Biochemist: The target is a bacterial ribonuclease P protein component.

Target sequence: MLPKAKRLNLSKDFKFVASGVKINTHNFKVMYKFKGEEEPLVGVAISKQNFKKAVDRNRAKRLCFEVLKKIYPSLKRGLNLVIMPRAQILQGSTDDLSLELGKINDIHKTD

Starting binder: DNFEIDTEKYEDGSIATYYIGRYESKNGRKVYVMGVKDSNGKINLYVSYEDDDDDDDDDDDEELEKAIDEMAEKLLKLANQ

Predicted structure:
């Protein structure tokens, strides 16, 4: 699981990140904003309206953090990133979801 | 349950009102219910869990779910006033 030190505190940081760039992808709503040059911080916000069952929210949360763990090494310094999964991610694979977020060029280090 | 409420006007002219409710269980597990009301009055609700331990042996899962549902209901009533 991704360490707590690499995660946003959404009770404090959600508004800040939501004022940044918003991108819609097939499986996610994505918000990000840069601040400083510190290590990337990431968070997950689960729509209560799209994930009405607690078991589905917990599954969505777990899948999202697995995806974030996989892409974390490629993220730019200073990034504050929140991903918000759509309901269909429960049928997706970690590899496909990671590739999807990998296509957001602005959040990843250049090769 | 009291919500932290804040309205922001952003540089692009958009306006959003944020509602943040916090709950801590008997076992110290923390959850957040967050609402965002946009300029059109649409309210989106999100849940965030501070504890990332996926072990299901905790005996406060029902407590947390009840709190999430109650906070969400109260948030919607407050935001629709």
């Amino acid at each position: 699981m991704l360490p707590k030190a690499k995660r946003l505190n959404l009770s404090k940081d959600f508004k800040f990140v939501a004022s940044g760039v918003k991108i819609n992808t097939h499986n996610f709503k994505v918000m990000y904003k840069f601040k400083g040059e510190e290590e990337p911080l990431v968070g997950v916000a689960i729509s209560k309206q799209n994930f009405k069952k607690a078991v589905d929210r917990n599954r969505a949360k777990r899948l999202c953090f697995e995806v974030l763990k996989k892409i974390y090494p490629s993220l730019k310094r200073g990034l504050n990133l929140v991903i918000m999964p759509r309901a269909q991610i429960l049928q997706g694979s970690t590899d496909d979801l990671s590739l999807e977020l990998g296509k957001i060029n602005d959040i990843h280090k250049t090769d | 349950d009291n919500f932290e409420i804040d309205t922001e006007k952003y540089e692009d002219g958009s306006i959003a009102t944020y509602y943040i409710g916090r709950y801590e269980s008997k076992n110290g597990r923390k959850v957040y219910v967050m609402g965002v009301k946009d300029s059109n009055g649409k309210i989106n609700l999100y849940v965030s869990y501070e504890d990332d331990d996926d072990d299901d042996d905790d005996d406060d899962d029902e407590e947390l779910e009840k709190a999430i549902d109650e906070m969400a209901e109260k948030l919607l009533k407050l935001a629709n006033q």

Structural biologist: All structures and binding effects here are computed predictions, not measurements.

Biochemist: The first trial is Asp60→Ile, at a binder loop position with no steady target contact. Is binding impaired?

Structural biologist: No, it's predicted to be enhanced. Ile60 rests against the target's Ala54, Val55 and Asn58, probably covering a largely nonpolar patch that suits aspartate poorly. This becomes the parent, the design we build on and compare against.

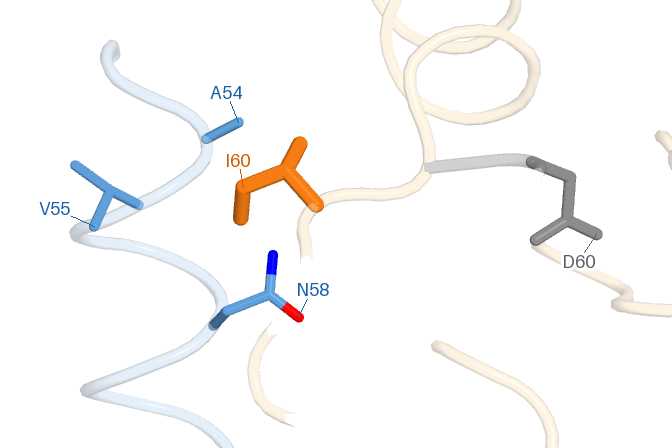
Asp60→Ile beside target Ala54, Val55 and Asn58, with the old side chain gray, the new one orange and target residues blue. Here and below, any dashes link polar atoms that lie close in one sampled model; the text counts only contacts that most of the models share.

Biochemist: Next come Tyr10→Phe, Tyr46→Asp, Tyr49→Phe and Asp55→His. On the target, Tyr10 touches Ser19; Tyr46 lies against Phe14, Ala45, Ile46, Ser47 and Met84; Tyr49 contacts Arg57 and Lys61; and Asp55 grazes Met1. Does the binder attach better?

Structural biologist: Far less well, as predicted, so the parent stays. No reliable bound arrangement emerges. Putting a charge into Tyr46's mostly hydrophobic site is a plausible cause, but it isn't tested alone.

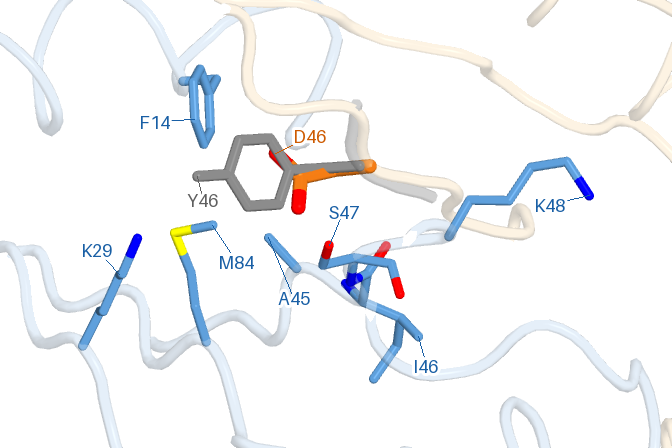
Tyr46→Asp, with target residues including Phe14, Ile46 and Met84.

Biochemist: Now Leu45→Phe, Tyr46→Trp, Ser48→Glu and Ile60→Lys. Leu45, in the binder's fourth strand, makes backbone hydrogen bonds to target Lys48 and Gln49, Ser48 touches target Leu10, and the others sit as described. A stronger or weaker candidate?

Structural biologist: Much weaker, the prediction suggests, and we drop it. Trp46 and Glu48 keep their neighbors, but Phe45 lacks the backbone bonds and Lys60 leaves the nonpolar patch. Either loss could contribute.

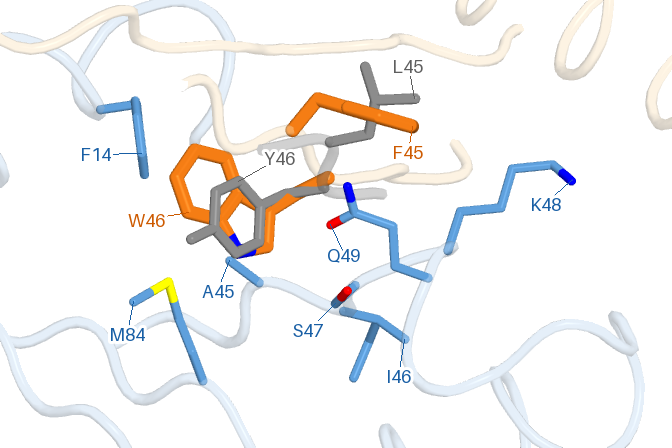
Tyr46→Trp and Leu45→Phe near target Phe14, Lys48, Gln49 and Met84.

Biochemist: Take Asp51→Tyr, Asp52→Ala, Asp57→Glu and Lys74→Arg. In the binder's loop, Asp51 brushes target Lys4 and Arg7, and Asp57 has a backbone hydrogen bond with target Arg62. The others have no lasting contact. What happens to binding?

Structural biologist: It's predicted to strengthen, and all four enter the parent. Tyr51 hydrogen-bonds to target Lys61 and, through backbone, Arg7. Glu57 meets target Met1, and the binder's Asp53 settles against Pro3 and Lys4. The loop seems better anchored, though no single replacement can take the credit.

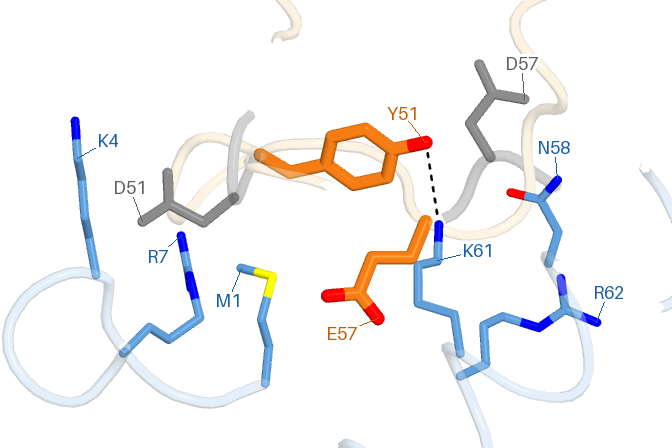
Asp51→Tyr and Asp57→Glu near target Met1, Arg7, Lys61 and Arg62.

Biochemist: With Ser48→Asn, where the binder's serine touches target Leu10, is binding tightened or loosened?

Structural biologist: Loosened, by the look of the prediction, so serine stays. Asn48 still touches Leu10, but the binder's Arg22 loses target Ser11, and its Tyr18 loses Ala18. The larger side chain may nudge the sheet out of place.

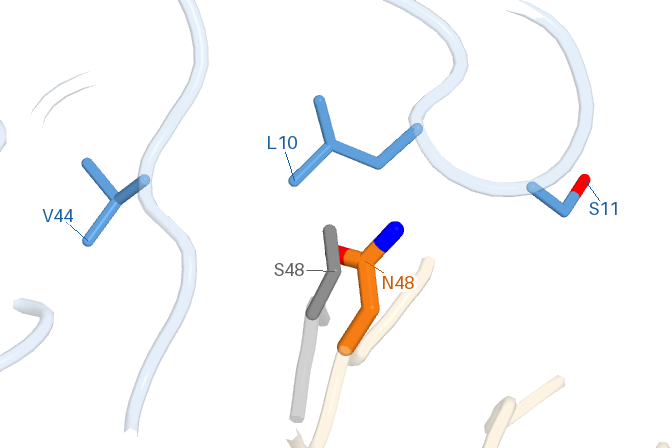
Ser48→Asn beside target Leu10, Ser11 and Val44.

Biochemist: Asp69, in the binder's helix, forms salt bridges with target Lys48 and Arg57. How does Asp69→Pro stack up against the parent?

Structural biologist: Roughly level in the predictions, and it isn't kept. Proline only grazes Lys48, so those bridges appear dispensable. Proline usually disturbs helices, and the contacts don't explain this tolerance.

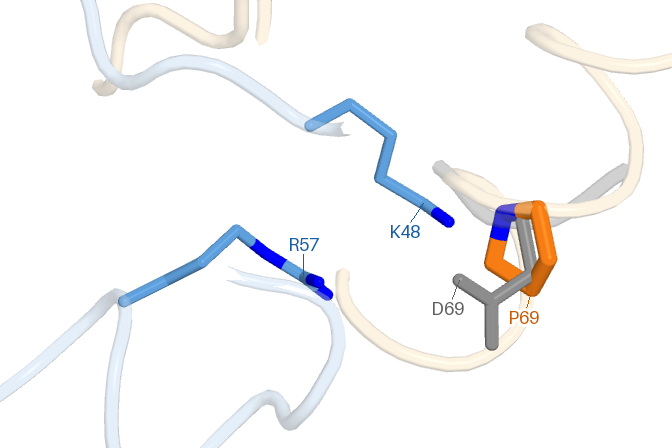
Asp69→Pro with target Lys48 and Arg57.

Biochemist: Consider Tyr46→Arg, at the site by target Phe14 and Met84, with Ile60→Val, by target Val55 and Asn58. Does binding suffer?

Structural biologist: Yes, severely, in the prediction, and the parent stands. Arg46 loses Phe14 and brings its positive charge near target Lys29, while Val60 still reaches the nonpolar patch. Lost aromatic packing and repulsion seem likelier causes, though the replacements aren't separated.

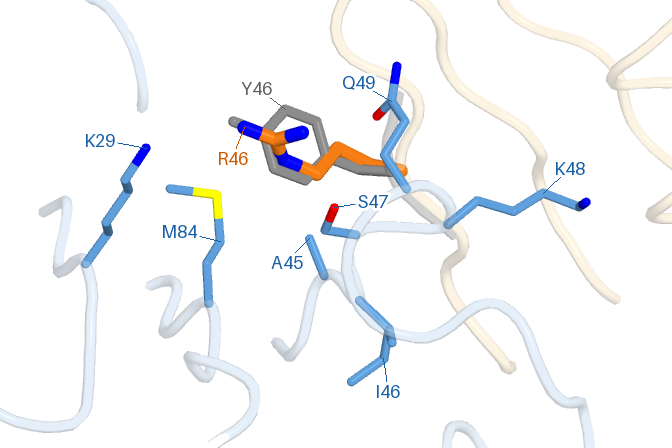
Tyr46→Arg near target Lys29, Ala45 and Met84.

Biochemist: Next, Arg22→His and Glu65→Asp. Arg22, on the binder's second strand, hydrogen-bonds to target Ser11. Glu65, on its helix, touches target Ala54 and Asn58 and pairs with Arg57. Is attachment any better?

Structural biologist: No, it's expected to be worse, so neither is kept. His22 loses Ser11, and Asp65 loses the salt bridge. Both may simply be too short.

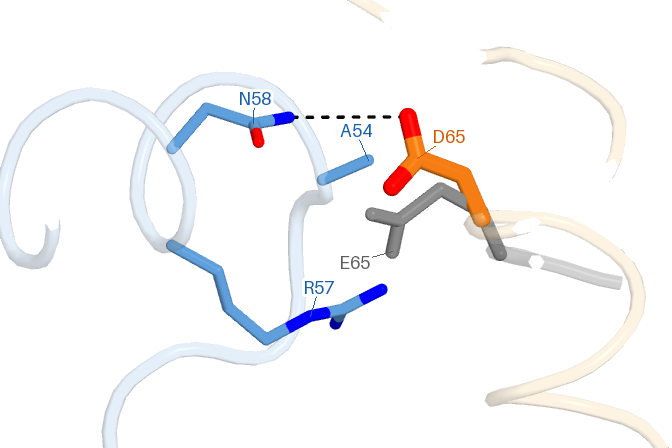
Glu65→Asp beside target Ala54, Arg57 and Asn58.

Biochemist: What about Leu45→Tyr alone, where the binder's backbone bonds to target Lys48 and Gln49? Stronger or weaker?

Structural biologist: Far weaker, as modelled, and leucine stays. Tyr45 touches both residues, but the backbone bonds disappear, just as with phenylalanine. An aromatic ring here probably keeps the two backbones from pairing properly.

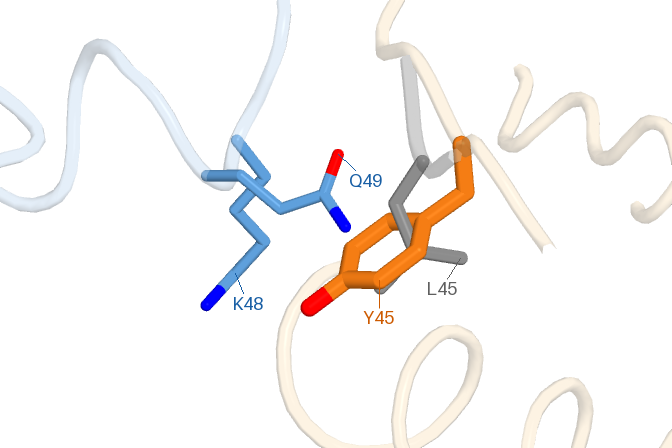
Leu45→Tyr with target Lys48 and Gln49.

Biochemist: Now Tyr51→Leu with Glu65→Asp. Tyr51 holds target Lys61 and Arg7, and Glu65 has its bridge to Arg57. What does that do?

Structural biologist: It weakens predicted binding and is set aside. Leu51 keeps the backbone bond to Arg7 and touches target Met1, but loses Lys61, perhaps for want of a hydroxyl. Asp65 again misses Arg57, so either could be responsible.

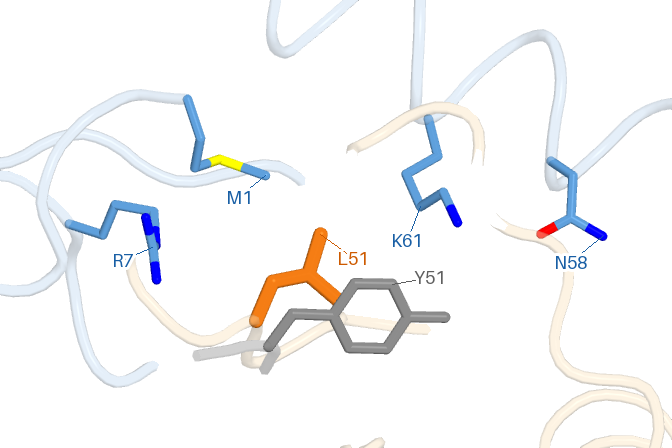
Tyr51→Leu near target Met1, Arg7, Asn58 and Lys61.

Biochemist: Then Ile15→Thr, Tyr18→Phe, Ala52→Glu and Asp53→Asn. Ile15 makes no stable contact. On the target, Tyr18 covers Phe14, Lys15 and Ala18; Ala52 skims Met1 and Arg7; and Asp53 engages Pro3, Lys4 and Arg7. Tighter or looser?

Structural biologist: Seemingly neither, by prediction, so the parent is unchanged. Phe18 keeps the same neighbors, suggesting the ring suffices. Thr15 and Glu52 contribute little contact, and Asn53 lets go of the target with no evident net cost.

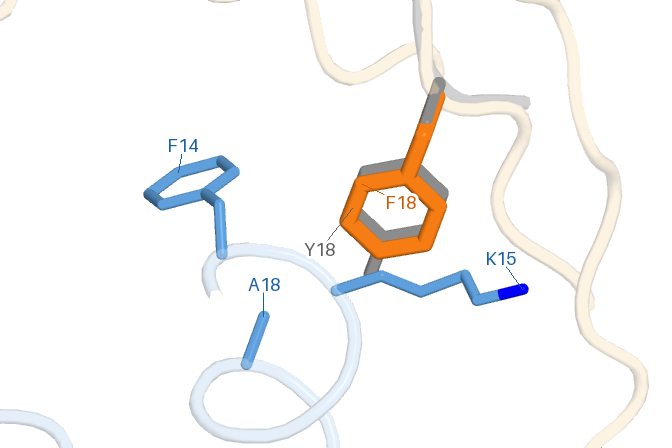
Tyr18→Phe against target Phe14, Lys15 and Ala18.

Biochemist: Asp6, on the binder's first strand, forms a salt bridge with target Lys15, as Asp53 does with Arg7. Where do Asp6→Tyr and Asp53→His together rank?

Structural biologist: Behind the parent in predicted binding, and they're discarded. Tyr6 still touches Lys15 and His53 shifts to target Met1, but both bridges go. Since the variant with Asn53 held level, losing the Arg7 bridge may not be the whole explanation.

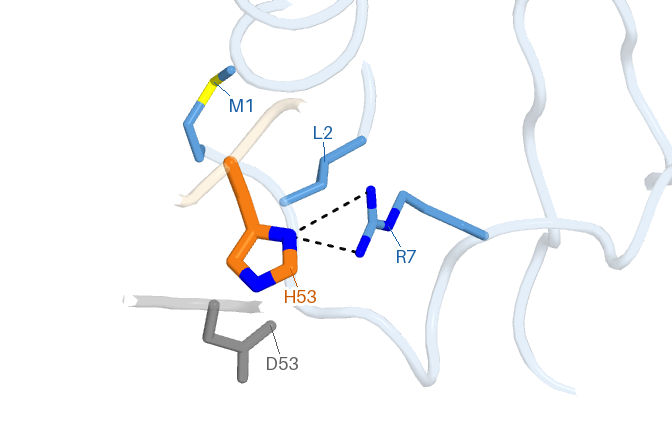
Asp53→His near target Met1, Leu2 and Arg7.

Biochemist: The binder's Glu8 also pairs with target Lys15. Is binding impaired by Glu8→Lys?

Structural biologist: No, it's predicted to be preserved, though we keep glutamate. Lys8 makes only glancing contact with Lys15. A flexible side chain at this edge can probably avoid the like charge.

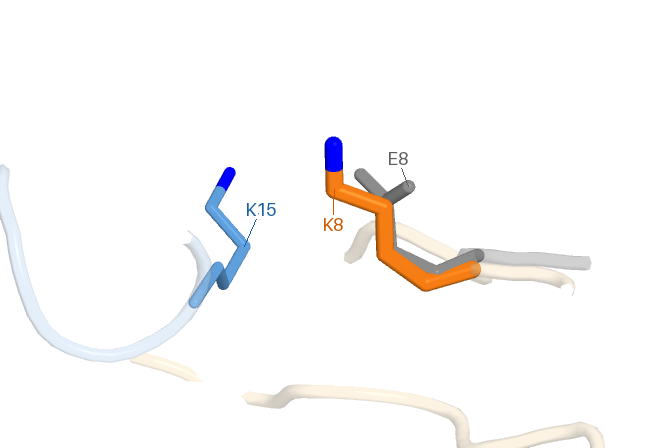
Glu8→Lys with target Lys15.

Biochemist: Take Val47→Leu, Asp53→Leu, Asp54→Val and Ile60→Met. Val47 pairs its backbone with target Ile46 and touches Lys48. Asp53 holds the target's N-terminal stretch, Asp54 is unengaged, and Ile60 meets Val55 and Asn58. Does it attach better?

Structural biologist: Much less well, according to the prediction, so none carries forward. Leu47 keeps the pairing and Val54 stays unengaged, but Leu53 moves to target Lys61, Met60 touches only Ala54, and the binder's Arg22 loses its bonds to Ser11. Several anchors seem disturbed at once.

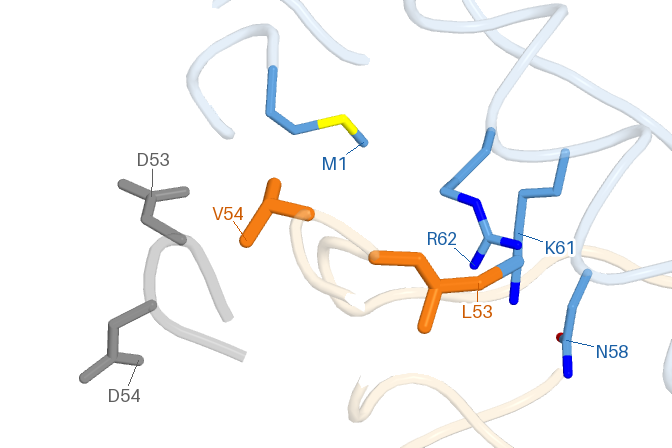
Asp53→Leu and Asp54→Val near target Met1, Asn58, Lys61 and Arg62.

Biochemist: Now Met34→Ile and Glu57→Leu. Met34, on the binder's third strand, lies against target Leu10 and Phe14, while Glu57 touches target Met1. Stronger or weaker?

Structural biologist: Stronger, as computed, and this becomes the parent. Ile34 keeps the same partners, while Leu57 touches target Met1, Arg62 and Phe65. That added nonpolar packing may explain the gain, though isoleucine's preference for strands could also help.

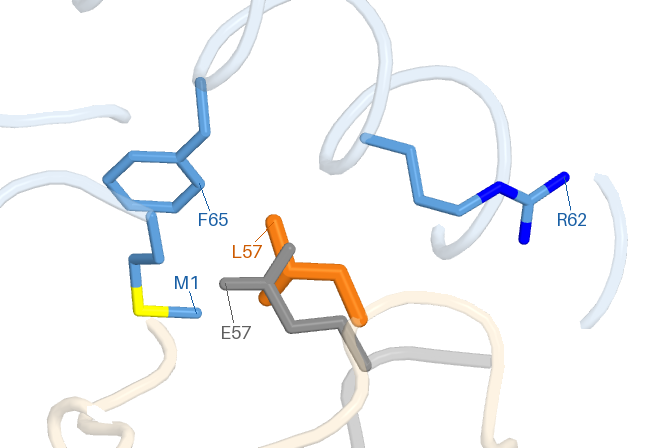
Glu57→Leu with target Met1, Arg62 and Phe65.

Biochemist: The binder's Glu50 hardly reaches target Lys4 and Asn9. What does Glu50→Phe do?

Structural biologist: Nothing notable; predicted binding holds steady, and the parent stays. Phe50 lies against target Lys4, Arg7, Leu8 and Asn9, but the binder's Tyr51 and Leu57 give up some packing, which may cancel the benefit.

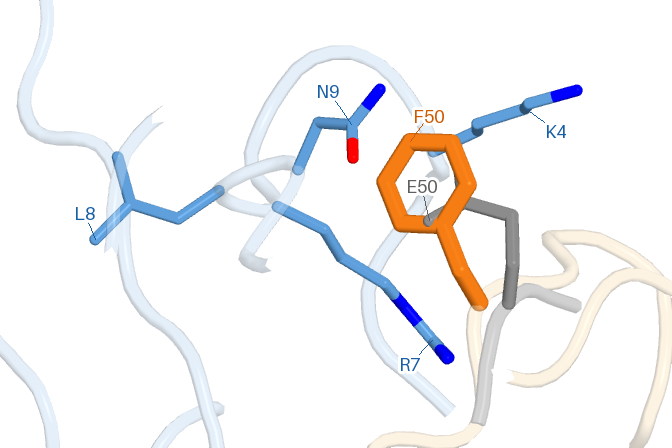
Glu50→Phe beside target Lys4, Arg7, Leu8 and Asn9.

Biochemist: Lys66, in the binder's helix, has no persistent target contact. Does Lys66→Arg tighten or loosen binding?

Structural biologist: Apparently neither, in the prediction, and it isn't adopted. Arginine keeps the charge and likewise stays clear of the target.

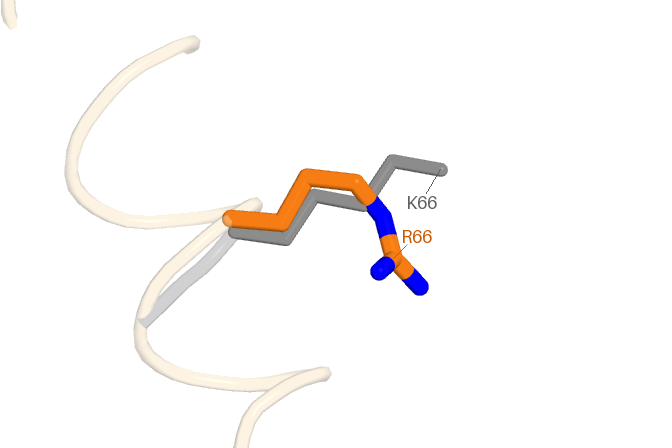
Lys66→Arg, with no target residue close enough to draw.

Biochemist: Which design comes out best overall?

Structural biologist: The current parent, carrying Met34→Ile, Asp51→Tyr, Asp52→Ala, Asp57→Leu, Asp60→Ile and Lys74→Arg. It's predicted to bind far better than the start, with a confidently modelled interface.

Final binder: DNFEIDTEKYEDGSIATYYIGRYESKNGRKVYVIGVKDSNGKINLYVSYEYADDDDLDDIDEELEKAIDEMAERLLKLANQ

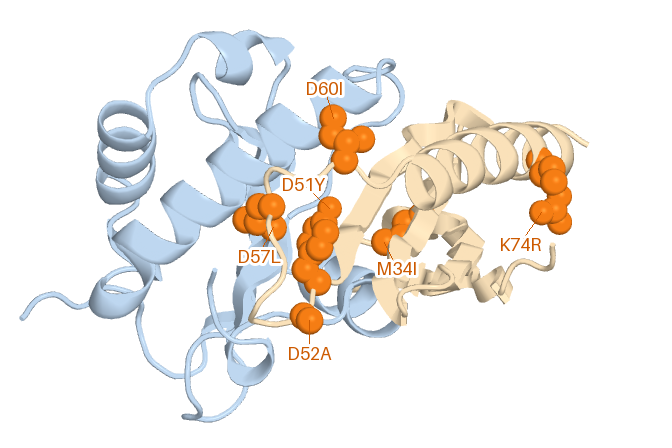
The final complex, with the target pale blue, the binder pale orange and side chains that differ from the start as orange spheres.

Biochemist: So what does this target want from a binder?

Structural biologist: The predictions favor a strand that pairs with target Ile46 and Lys48 through binder Val47 and Leu45. Alongside it, they favor an aromatic residue at binder position 46, a small serine at 48, and nonpolar packing from 18 and 34 around target Phe14.

In the binder's loop, isoleucine at 60 has the clearest support. Tyr51 and Leu57 also look useful, although each arrived with other replacements. Long polar side chains at 22 and 65 appear suited to reaching target Ser11 and Arg57.

The predictions argue against aromatic rings at 45, asparagine at 48 and, less certainly, either charge at 46. The target is rich in lysine and arginine, yet the binder's salt bridges at 8 and 69 seem optional, so fitting its nonpolar patches and preserving the backbone pairing look more valuable than keeping every acidic residue.